# An antibody against an alanyl-tRNA synthetase family protein

The starting design is an antibody Fv set against an arginine-rich surface of an alanyl-tRNA synthetase family domain-containing protein from Paenibacillus dendrobii. All structures and binding effects here are computed estimates, and none has been tested experimentally.

Target sequence: MQNPNIDYGGRLERVATALNGDKDIYNTAFFLNPKKKLMELSGKQYTDVLKSFRIILDHVRAATFLINDGAEPANSDAGYITRRLLRRAIRAGKKIGIQGSFVGELSEVYIDEATAYEDLIGNKKKVIEIVNKEENLFYRTLQQGEFEIQNILRIRVKLQVQMPFVFTKHMGFPWS

Starting design: VH: EVQLQQSGPELVKPGASVKISCKASGYIFTLYDMNWMKQSPEKSLEWIGEIDPDDGYITDNQKFKAKATLTVDKSSSTAYMQLKSLTSEDSAVYYCARGPLNYWGQGTSVTVSS VL: DIVLTQSPASLAVSLGQRATISCRASESVDEGGGADLQWYQQKPGQPPKVLIYAATKLASGVPARFSGSGSGTDFSLNIHPVEEDDIAMYFCQQQFDLRITFGGGTKLEIK

Here is the predicted structure of the unmutated complex.
Amino acid sequence: MQNPNIDYGGRLERVATALNGDKDIYNTAFFLNPKKKLMELSGKQYTDVLKSFRIILDHVRAATFLINDGAEPANSDAGYITRRLLRRAIRAGKKIGIQGSFVGELSEVYIDEATAYEDLIGNKKKVIEIVNKEENLFYRTLQQGEFEIQNILRIRVKLQVQMPFVFTKHMGFPWS
Amino acid sequence: EVQLQQSGPELVKPGASVKISCKASGYIFTLYDMNWMKQSPEKSLEWIGEIDPDDGYITDNQKFKAKATLTVDKSSSTAYMQLKSLTSEDSAVYYCARGPLNYWGQGTSVTVSS
Amino acid sequence: DIVLTQSPASLAVSLGQRATISCRASESVDEGGGADLQWYQQKPGQPPKVLIYAATKLASGVPARFSGSGSGTDFSLNIHPVEEDDIAMYFCQQQFDLRITFGGGTKLEIK
Repeated sequence: MQNPNIDYGGRLERVATALNGDKDIYNTAFFLNPKKKLMELSGKQYTDVLKSFRIILDHVRAATFLINDGAEPANSDAGYITRRLLRRAIRAGKKIGIQGSFVGELSEVYIDEATAYEDLIGNKKKVIEIVNKEENLFYRTLQQGEFEIQNILRIRVKLQVQMPFVFTKHMGFPWS
Repeated sequence: EVQLQQSGPELVKPGASVKISCKASGYIFTLYDMNWMKQSPEKSLEWIGEIDPDDGYITDNQKFKAKATLTVDKSSSTAYMQLKSLTSEDSAVYYCARGPLNYWGQGTSVTVSS
Repeated sequence: DIVLTQSPASLAVSLGQRATISCRASESVDEGGGADLQWYQQKPGQPPKVLIYAATKLASGVPARFSGSGSGTDFSLNIHPVEEDDIAMYFCQQQFDLRITFGGGTKLEIK
């Protein structure tokens, strides 16, 4: 679907809130088991890290449904939105102390709970593979930046050791 | 009608700082990254960095890390870039652009002269 | 960073003829789902305007005489037929590795 059902996640959440009358949509049935899983992964309670949990819960669900509708993470079209949602969720997970990859595990909970959506259940493996691929790409990109910084620092230290006379001269010692 | 309105031209002395604004309208500000580019007089384009307006996360070009500071004000839907310790090499046109770079501001000319 | 090398730096073409601009990436910007390669037009005193995204897809409102092709590391922008309105600078751009780089630009003139 070229223009995926963006309302799929958002519309369901708004309907559930209206029917339930609950102002905190993250206490609805749509989020009970995902919320439990996220507490396991982070070691945190929902009430202690509300903002980060809400970002993760909302964005991973939305991305899962978007990917199932064909909006795979990309830098254009609907896939741009999918990519941003996943990246925000990953950053929020790191902020609250989640170690390693986690988004695929959370997507799996959403998929297993989506019993009314047979096409999503049938696409479970594909959707999780796409989510995991994107999370791995994001981590590689971050590690590339960190590696370049560490490599620059390692080279600078190496040059400092190999050229002690330059350092001694700058500190006021005689050049030898 | 996506619009990015940048602040006006700057004529500044070496060593000064300048803060360029980029006011967004016509879309939900926090849904798209904001990018900044430098275009020097020889017309080469360089990416300075991007900021996620929702959480303030910055991905930058190492070349500009010490030169540019990116911020946002969500309440006014405005992105900012501060350039510090200006030299003649910083004289350029600076653009903001919404990800994925399909909407650009009009540009802000910065001229550094004594 | 992924380096984008454009050629030629300058191109003069007669009205109605074909202009072809090349962009080569120092490493692949295409990982099986489509290339992350864009083309921009910039007229004097104006910001860049996107023409082509994902290497081959025409941006909204852009005339069909613009087309993009290529994959992996080698990409082309084609303009056919060239019109007077096409006098501009043209840039390729990538964000495959989440870091943006641009080609050096190509100036198109009418002969």

Numbering is sequential along each chain. Heavy Asp33, Asp52 and Asp55 form salt bridges within a helical cluster of target arginines: Arg84, Arg88 and Arg91. Beside them, heavy Tyr32 rests on target Tyr80 and Ile81. Light Asp36, Tyr53 and Gln95 hold the target loop from Asn75 to Asp77.

Each variant is built on, and compared with, the best design so far, called the template.

## CDR-H2 and the arginine cluster

The first variant carries heavy P53N and light R99K, and its predicted hold is neither tighter nor looser. Heavy Pro53 only brushes target Arg84, and asparagine finds no lasting partner. Light residue 99 trades a graze of target Thr141 and Gly145 for one of Glu148. The pose shifts and heavy Asp55 gains a salt bridge to target Arg88, but the template stays.

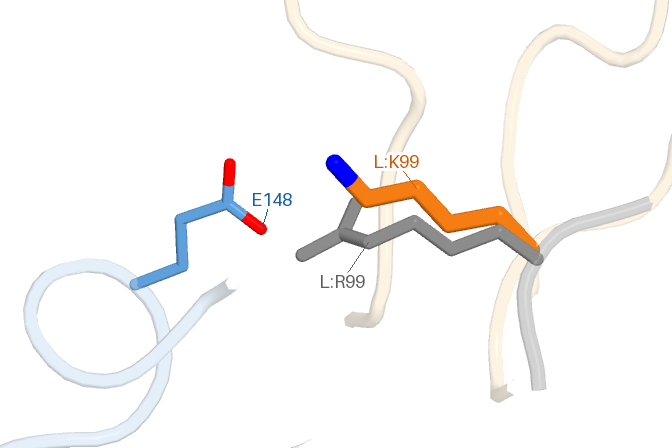
Light R99K near target Glu148, with the old binder laid onto the new pose, the old side chain gray, the new one orange and the target blue. These views use one predicted model apiece and draw its polar contacts as dashes; the description keeps to bonds found in a majority of the models.

Heavy E50W with heavy D55E is predicted to be neutral for binding. Trp50 just reaches target Arg91, where Glu50 had no steady contact, and the longer Glu55 pairs with both Arg88 and Arg91. The light chain also gains salt bridges, to target Arg83 and Arg140. Extra charge pairs need not add up to a better design, and neither mutation is kept.

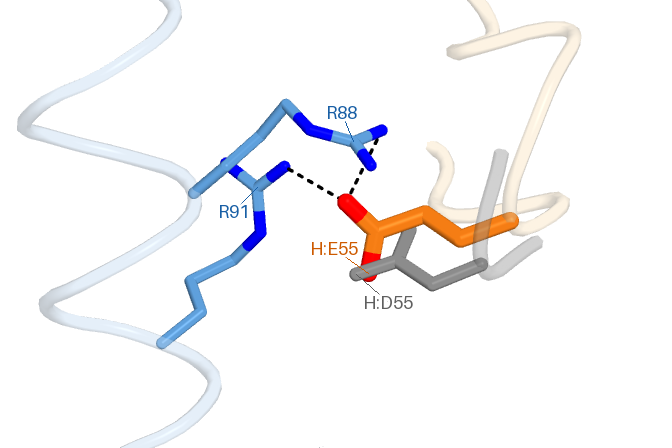
Heavy D55E with target Arg88 and Arg91.

## Where CDR-H1 meets Tyr80 and Arg84

The binder is next changed by heavy D33Y and heavy E50Y, and a large impairment is predicted. In the template, Asp33 pairs with target Arg84 while its backbone hydrogen-bonds to Tyr80. The variant has no reliable placement on the target. Two bulky rings in place of two acids may crowd the arginine cluster.

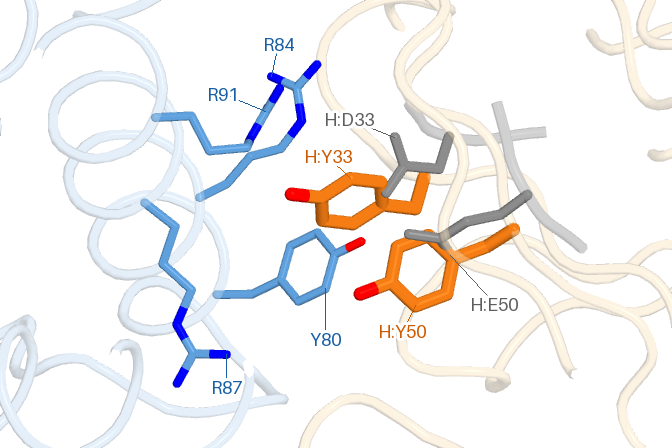
Heavy D33Y and E50Y with target Tyr80, Arg84, Arg87 and Arg91.

As a result of heavy Y32L and heavy D33E, predicted affinity decreases. Leucine removes the ring that lay on target Tyr80 and Ile81, while glutamate keeps the charge but lengthens the side chain. The binding mode becomes uncertain, so keeping an acid at 33 is not enough in this pairing.

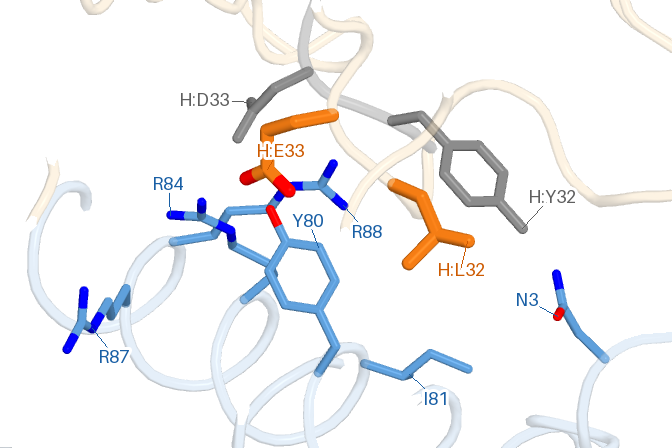
Heavy Y32L and D33E near target Tyr80, Ile81 and Arg84.

With heavy D33I, heavy Y57I and light Y53A in place, the binder is predicted to fall far below the template. The mutations remove the acid facing target Arg84, the ring against Arg91, and the tyrosine that lies on Ser76 and hydrogen-bonds to Asp77. No trustworthy pose emerges, and the blame cannot be divided among them.

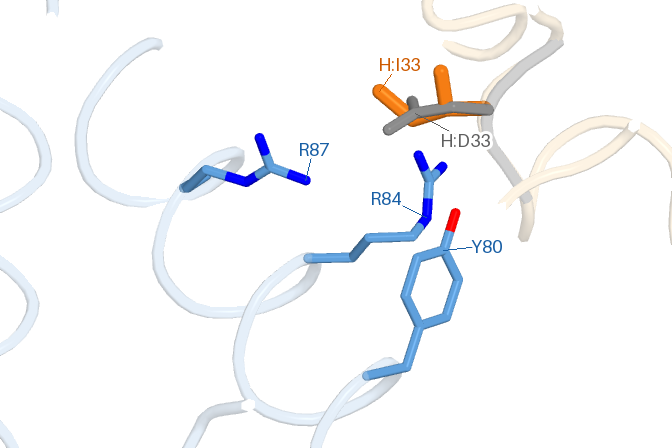
Heavy D33I, with the variant laid onto the earlier design's pose, near target Tyr80, Arg84 and Arg87.

## The rim around Arg88 and Arg91

Heavy Y57F and light D97E leave the modeled grip about the same. Phenylalanine lies against target Arg91 as tyrosine did, suggesting that the hydroxyl is dispensable. Light Glu97 reaches a salt bridge with target Arg140, where aspartate only skimmed Thr141, but the template is retained.

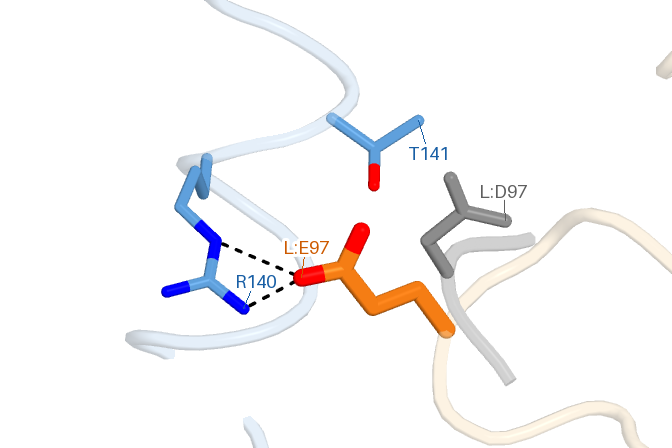
Light D97E with target Arg140 and Thr141.

Heavy D54F with light G32S is predicted to be favorable for binding. Asp54 lay against target Arg88 without forming a salt bridge. Phenylalanine keeps that contact and extends to target Ile55 and His59, plausibly because a ring suits both those side chains and arginine's flat face. Light Ser32 grazes target Lys133, and in the shifted pose light Glu31 pairs with Arg83. Phe54 is the likelier contributor, though it is not tested alone. This variant becomes the template.

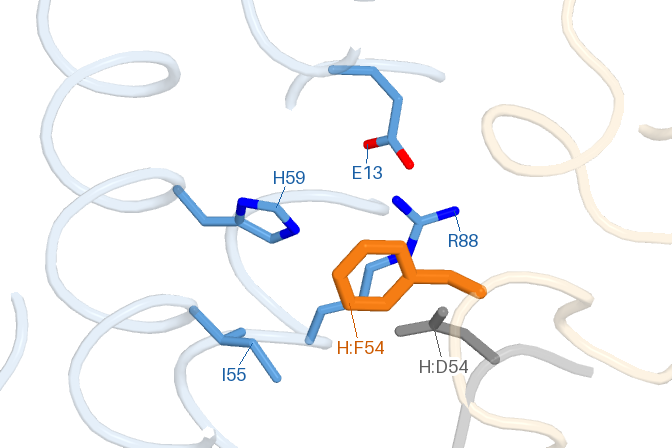
Heavy D54F with target Glu13, Ile55, His59 and Arg88.

## The heavy-chain loops along Tyr80 and Ile81

Heavy Y32F and heavy D33F come next, and binding is predicted to suffer. Phe32 preserves the contacts with target Tyr80 and Ile81. Phe33 keeps the backbone hydrogen bond and leans on Arg84, but cannot form the salt bridge. Heavy Phe54 also loses target His59, so bulk at 33 may disturb the neighboring fit.

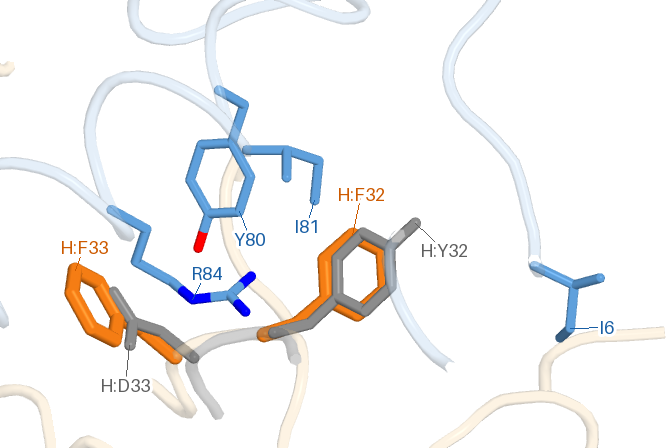
Heavy Y32F and D33F near target Tyr80, Ile81 and Arg84.

Heavy D52Q and heavy P100S lower the computed affinity. Gln52 offers only neutral hydrogen bonds to target Arg88 and Arg91, where aspartate made salt bridges. In CDR-H3, Ser100 scarcely meets target Asn75 and Tyr80, which proline pressed against. The pose moves, and either loss could explain the result.

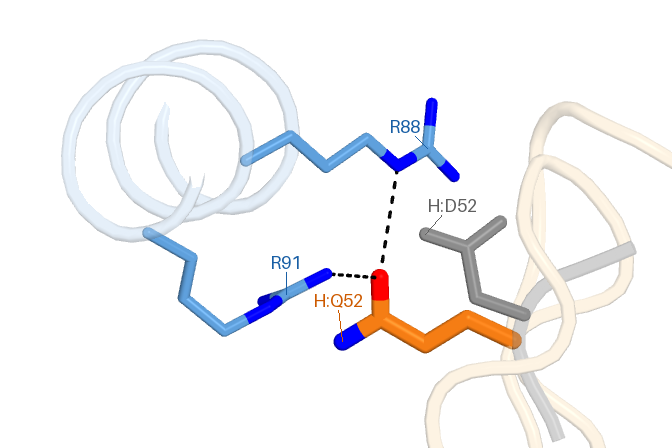
Heavy D52Q with target Arg88 and Arg91.

With heavy T30N, Y32V and F54Q, the binder is expected to underperform the template. Asn30 keeps a backbone hydrogen bond to target Arg88 but drops threonine's bond to Glu13. Val32 no longer reaches target Ile81, and Gln54 gives up Ile55 and His59. New contacts elsewhere, including heavy Leu31 on target Ile81, apparently cannot make up for these losses.

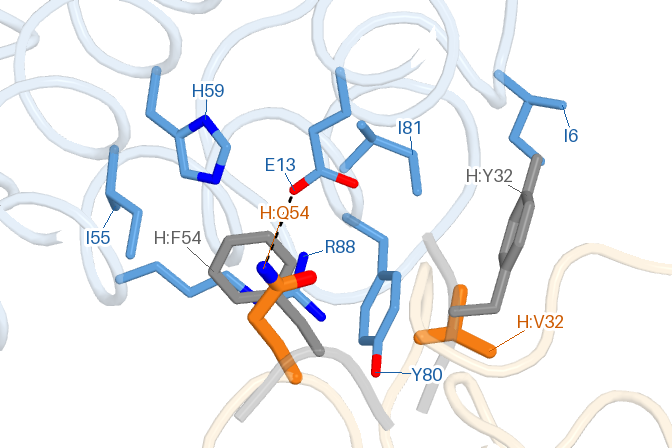
Heavy Y32V and F54Q near target Ile55, His59, Tyr80, Ile81 and Arg88.

Heavy L31M, Y32V and G99F make the predicted hold much looser. In the template, Leu31 sits against target Gly9 and heavy Gly99 lies just at the edge of Tyr80. The variant cannot be placed with confidence. Removing the ring at 32 while adding one at 99 may spoil the fit around target Tyr80.

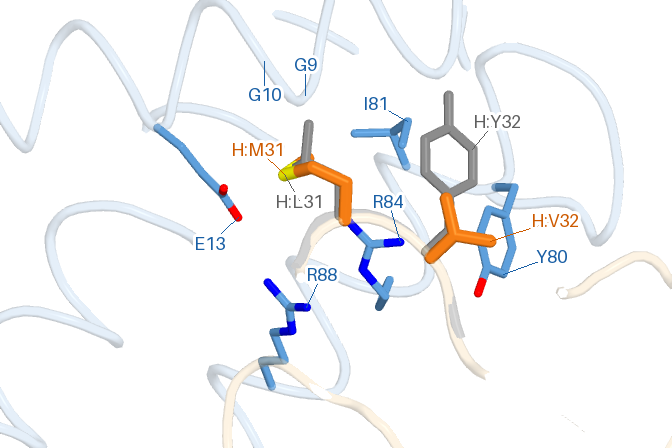
Heavy L31M and Y32V near target Gly9, Tyr80, Ile81 and Arg84.

For heavy L31Y and heavy D33G, the predicted effect on binding is favorable. Tyr31 leaves target Gly9 and lightly touches Tyr80, Ile81, Arg84 and Arg88. Gly33 surrenders the salt bridge to Arg84 but keeps its backbone bond to Tyr80, and the pose shifts. Contacts alone do not explain the gain. Since every larger replacement at 33 so far has come in a losing variant, room may matter more here than charge. Both mutations enter the template.

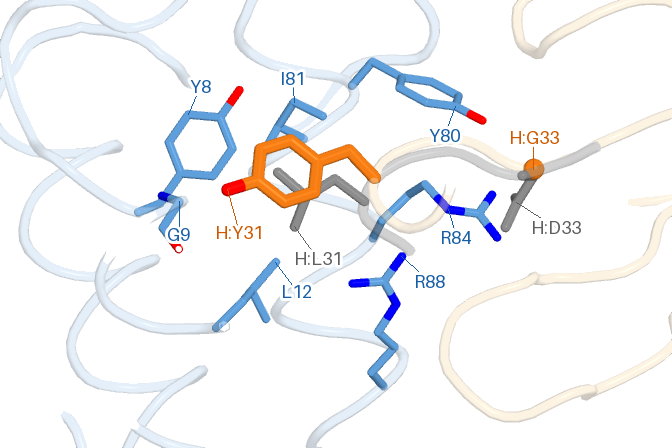
Heavy L31Y and D33G near target Gly9, Tyr80, Ile81, Arg84 and Arg88.

## CDR-L3 and the flanking heavy-chain loops

Light Q95N and light D97N bring no net change in predicted binding. Asn95 makes a backbone hydrogen bond to target Asn75, which glutamine lay against. Asn97 stays at the fringe, brushing target Thr141 and now Gln144. The pose moves, but the template stands.

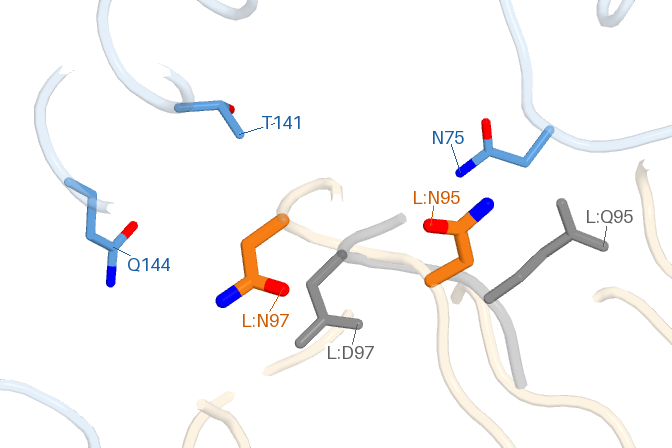
Light Q95N and D97N with target Asn75, Thr141 and Gln144.

As a result of heavy I28T, heavy Y31L and light F96K, predicted affinity increases. The restored Leu31 makes a backbone hydrogen bond to target Arg88 in place of tyrosine's glancing contacts. Neither heavy 28 nor light 96 steadily touches the target before or after, so any contribution from them is probably indirect. The pose shifts, and light Leu98 leaves target Phe138. All three are carried forward, and Gly33 evidently does not need Tyr31 beside it.

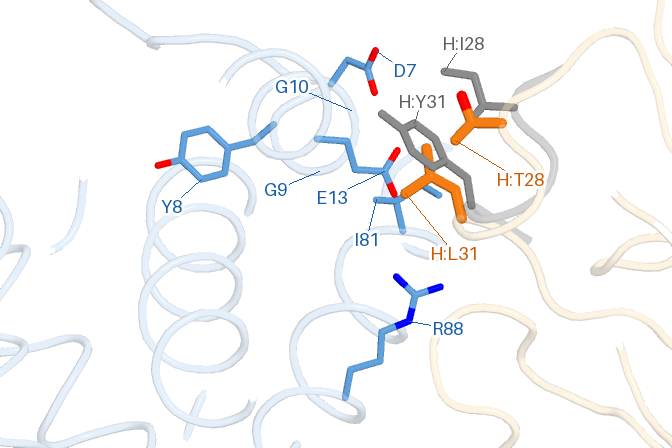
Heavy Y31L and I28T near target Gly9, Glu13, Ile81 and Arg88.

With heavy G33W and heavy Y57W in place, the binder is predicted to trail the template by a wide margin. Both rings add contacts: Trp33 meets target Arg84, and Trp57 extends from Arg91 to Leu142. But the pose shifts, heavy Leu31 loses its bond to target Arg88, and heavy Phe54 slips off His59. Phe54 also lost His59 with phenylalanine at 33, which fits the idea of crowding there.

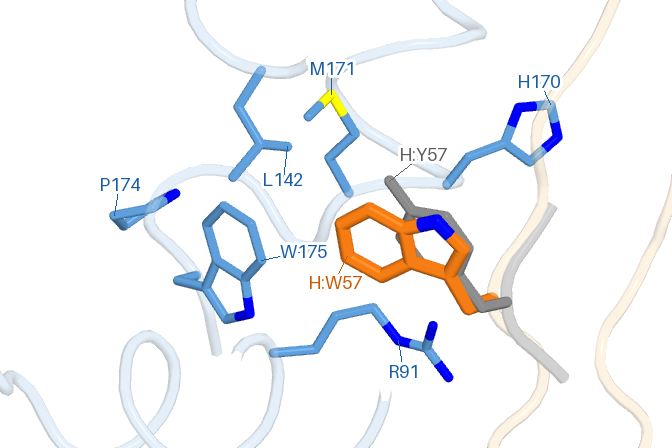
Heavy Y57W near target Arg91 and Leu142.

Heavy P53T and light Q95N leave the predicted hold neither tighter nor looser. Heavy 53 has no steady partner either way. Light Asn95 retains its backbone bond to target Asn75 but loses glutamine's closer fit. The contacts from heavy Leu31 to target Arg88 and from heavy Phe54 to His59 vanish here too, so losing them cannot alone account for the previous result. The template is unchanged.

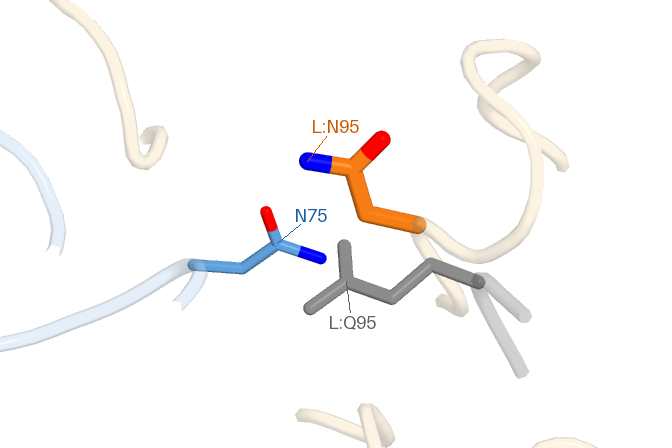
Light Q95N with target Asn75.

## The whole interface

The best design carries heavy I28T, D33G and D54F with light G32S and F96K. It is predicted to bind far better than the start, with a confidently modeled interface.

Final design: VH: EVQLQQSGPELVKPGASVKISCKASGYTFTLYGMNWMKQSPEKSLEWIGEIDPFDGYITDNQKFKAKATLTVDKSSSTAYMQLKSLTSEDSAVYYCARGPLNYWGQGTSVTVSS VL: DIVLTQSPASLAVSLGQRATISCRASESVDESGGADLQWYQQKPGQPPKVLIYAATKLASGVPARFSGSGSGTDFSLNIHPVEEDDIAMYFCQQQKDLRITFGGGTKLEIK

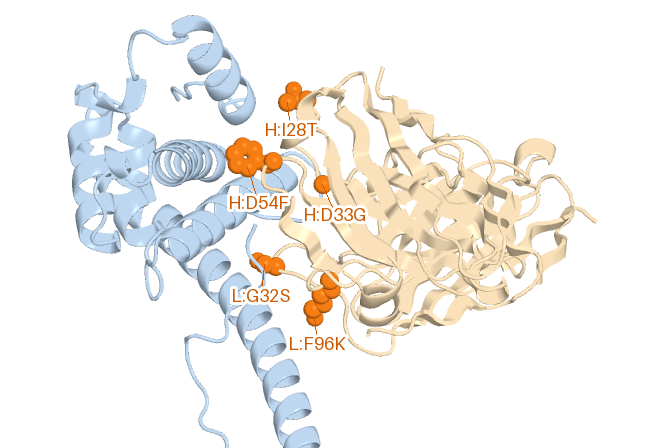
The final complex, with the target pale blue, the binder pale orange and side chains that differ from the start as orange spheres.

Because the mutations came in groups, the advice for each position is an inference. The predictions favor acids facing the target's arginines, above all heavy Asp52, which reaches Arg84, Arg88 and Arg91. Heavy Glu50 supports it at Arg84, heavy Asp55 at Arg91, and light Glu31 pairs with target Arg83.

They also favor aromatic rings around those charges: heavy Tyr32 on target Tyr80 and Ile81, heavy Phe54 on Ile55, His59 and Arg88, and tyrosine or phenylalanine at heavy 57 on Arg91. Heavy 33 appears best as glycine, bonding to target Tyr80 through its backbone, with heavy Pro100 against the same residue. The target's Asn75 to Asp77 loop suits polar partners, supplied by light Asp36, Tyr53, Lys57 and Gln95.

The predictions argue against bulk at heavy 33, losing the rings at heavy 32 or 54, and neutralizing heavy 52. They give little reward for extra salt bridges at the rim.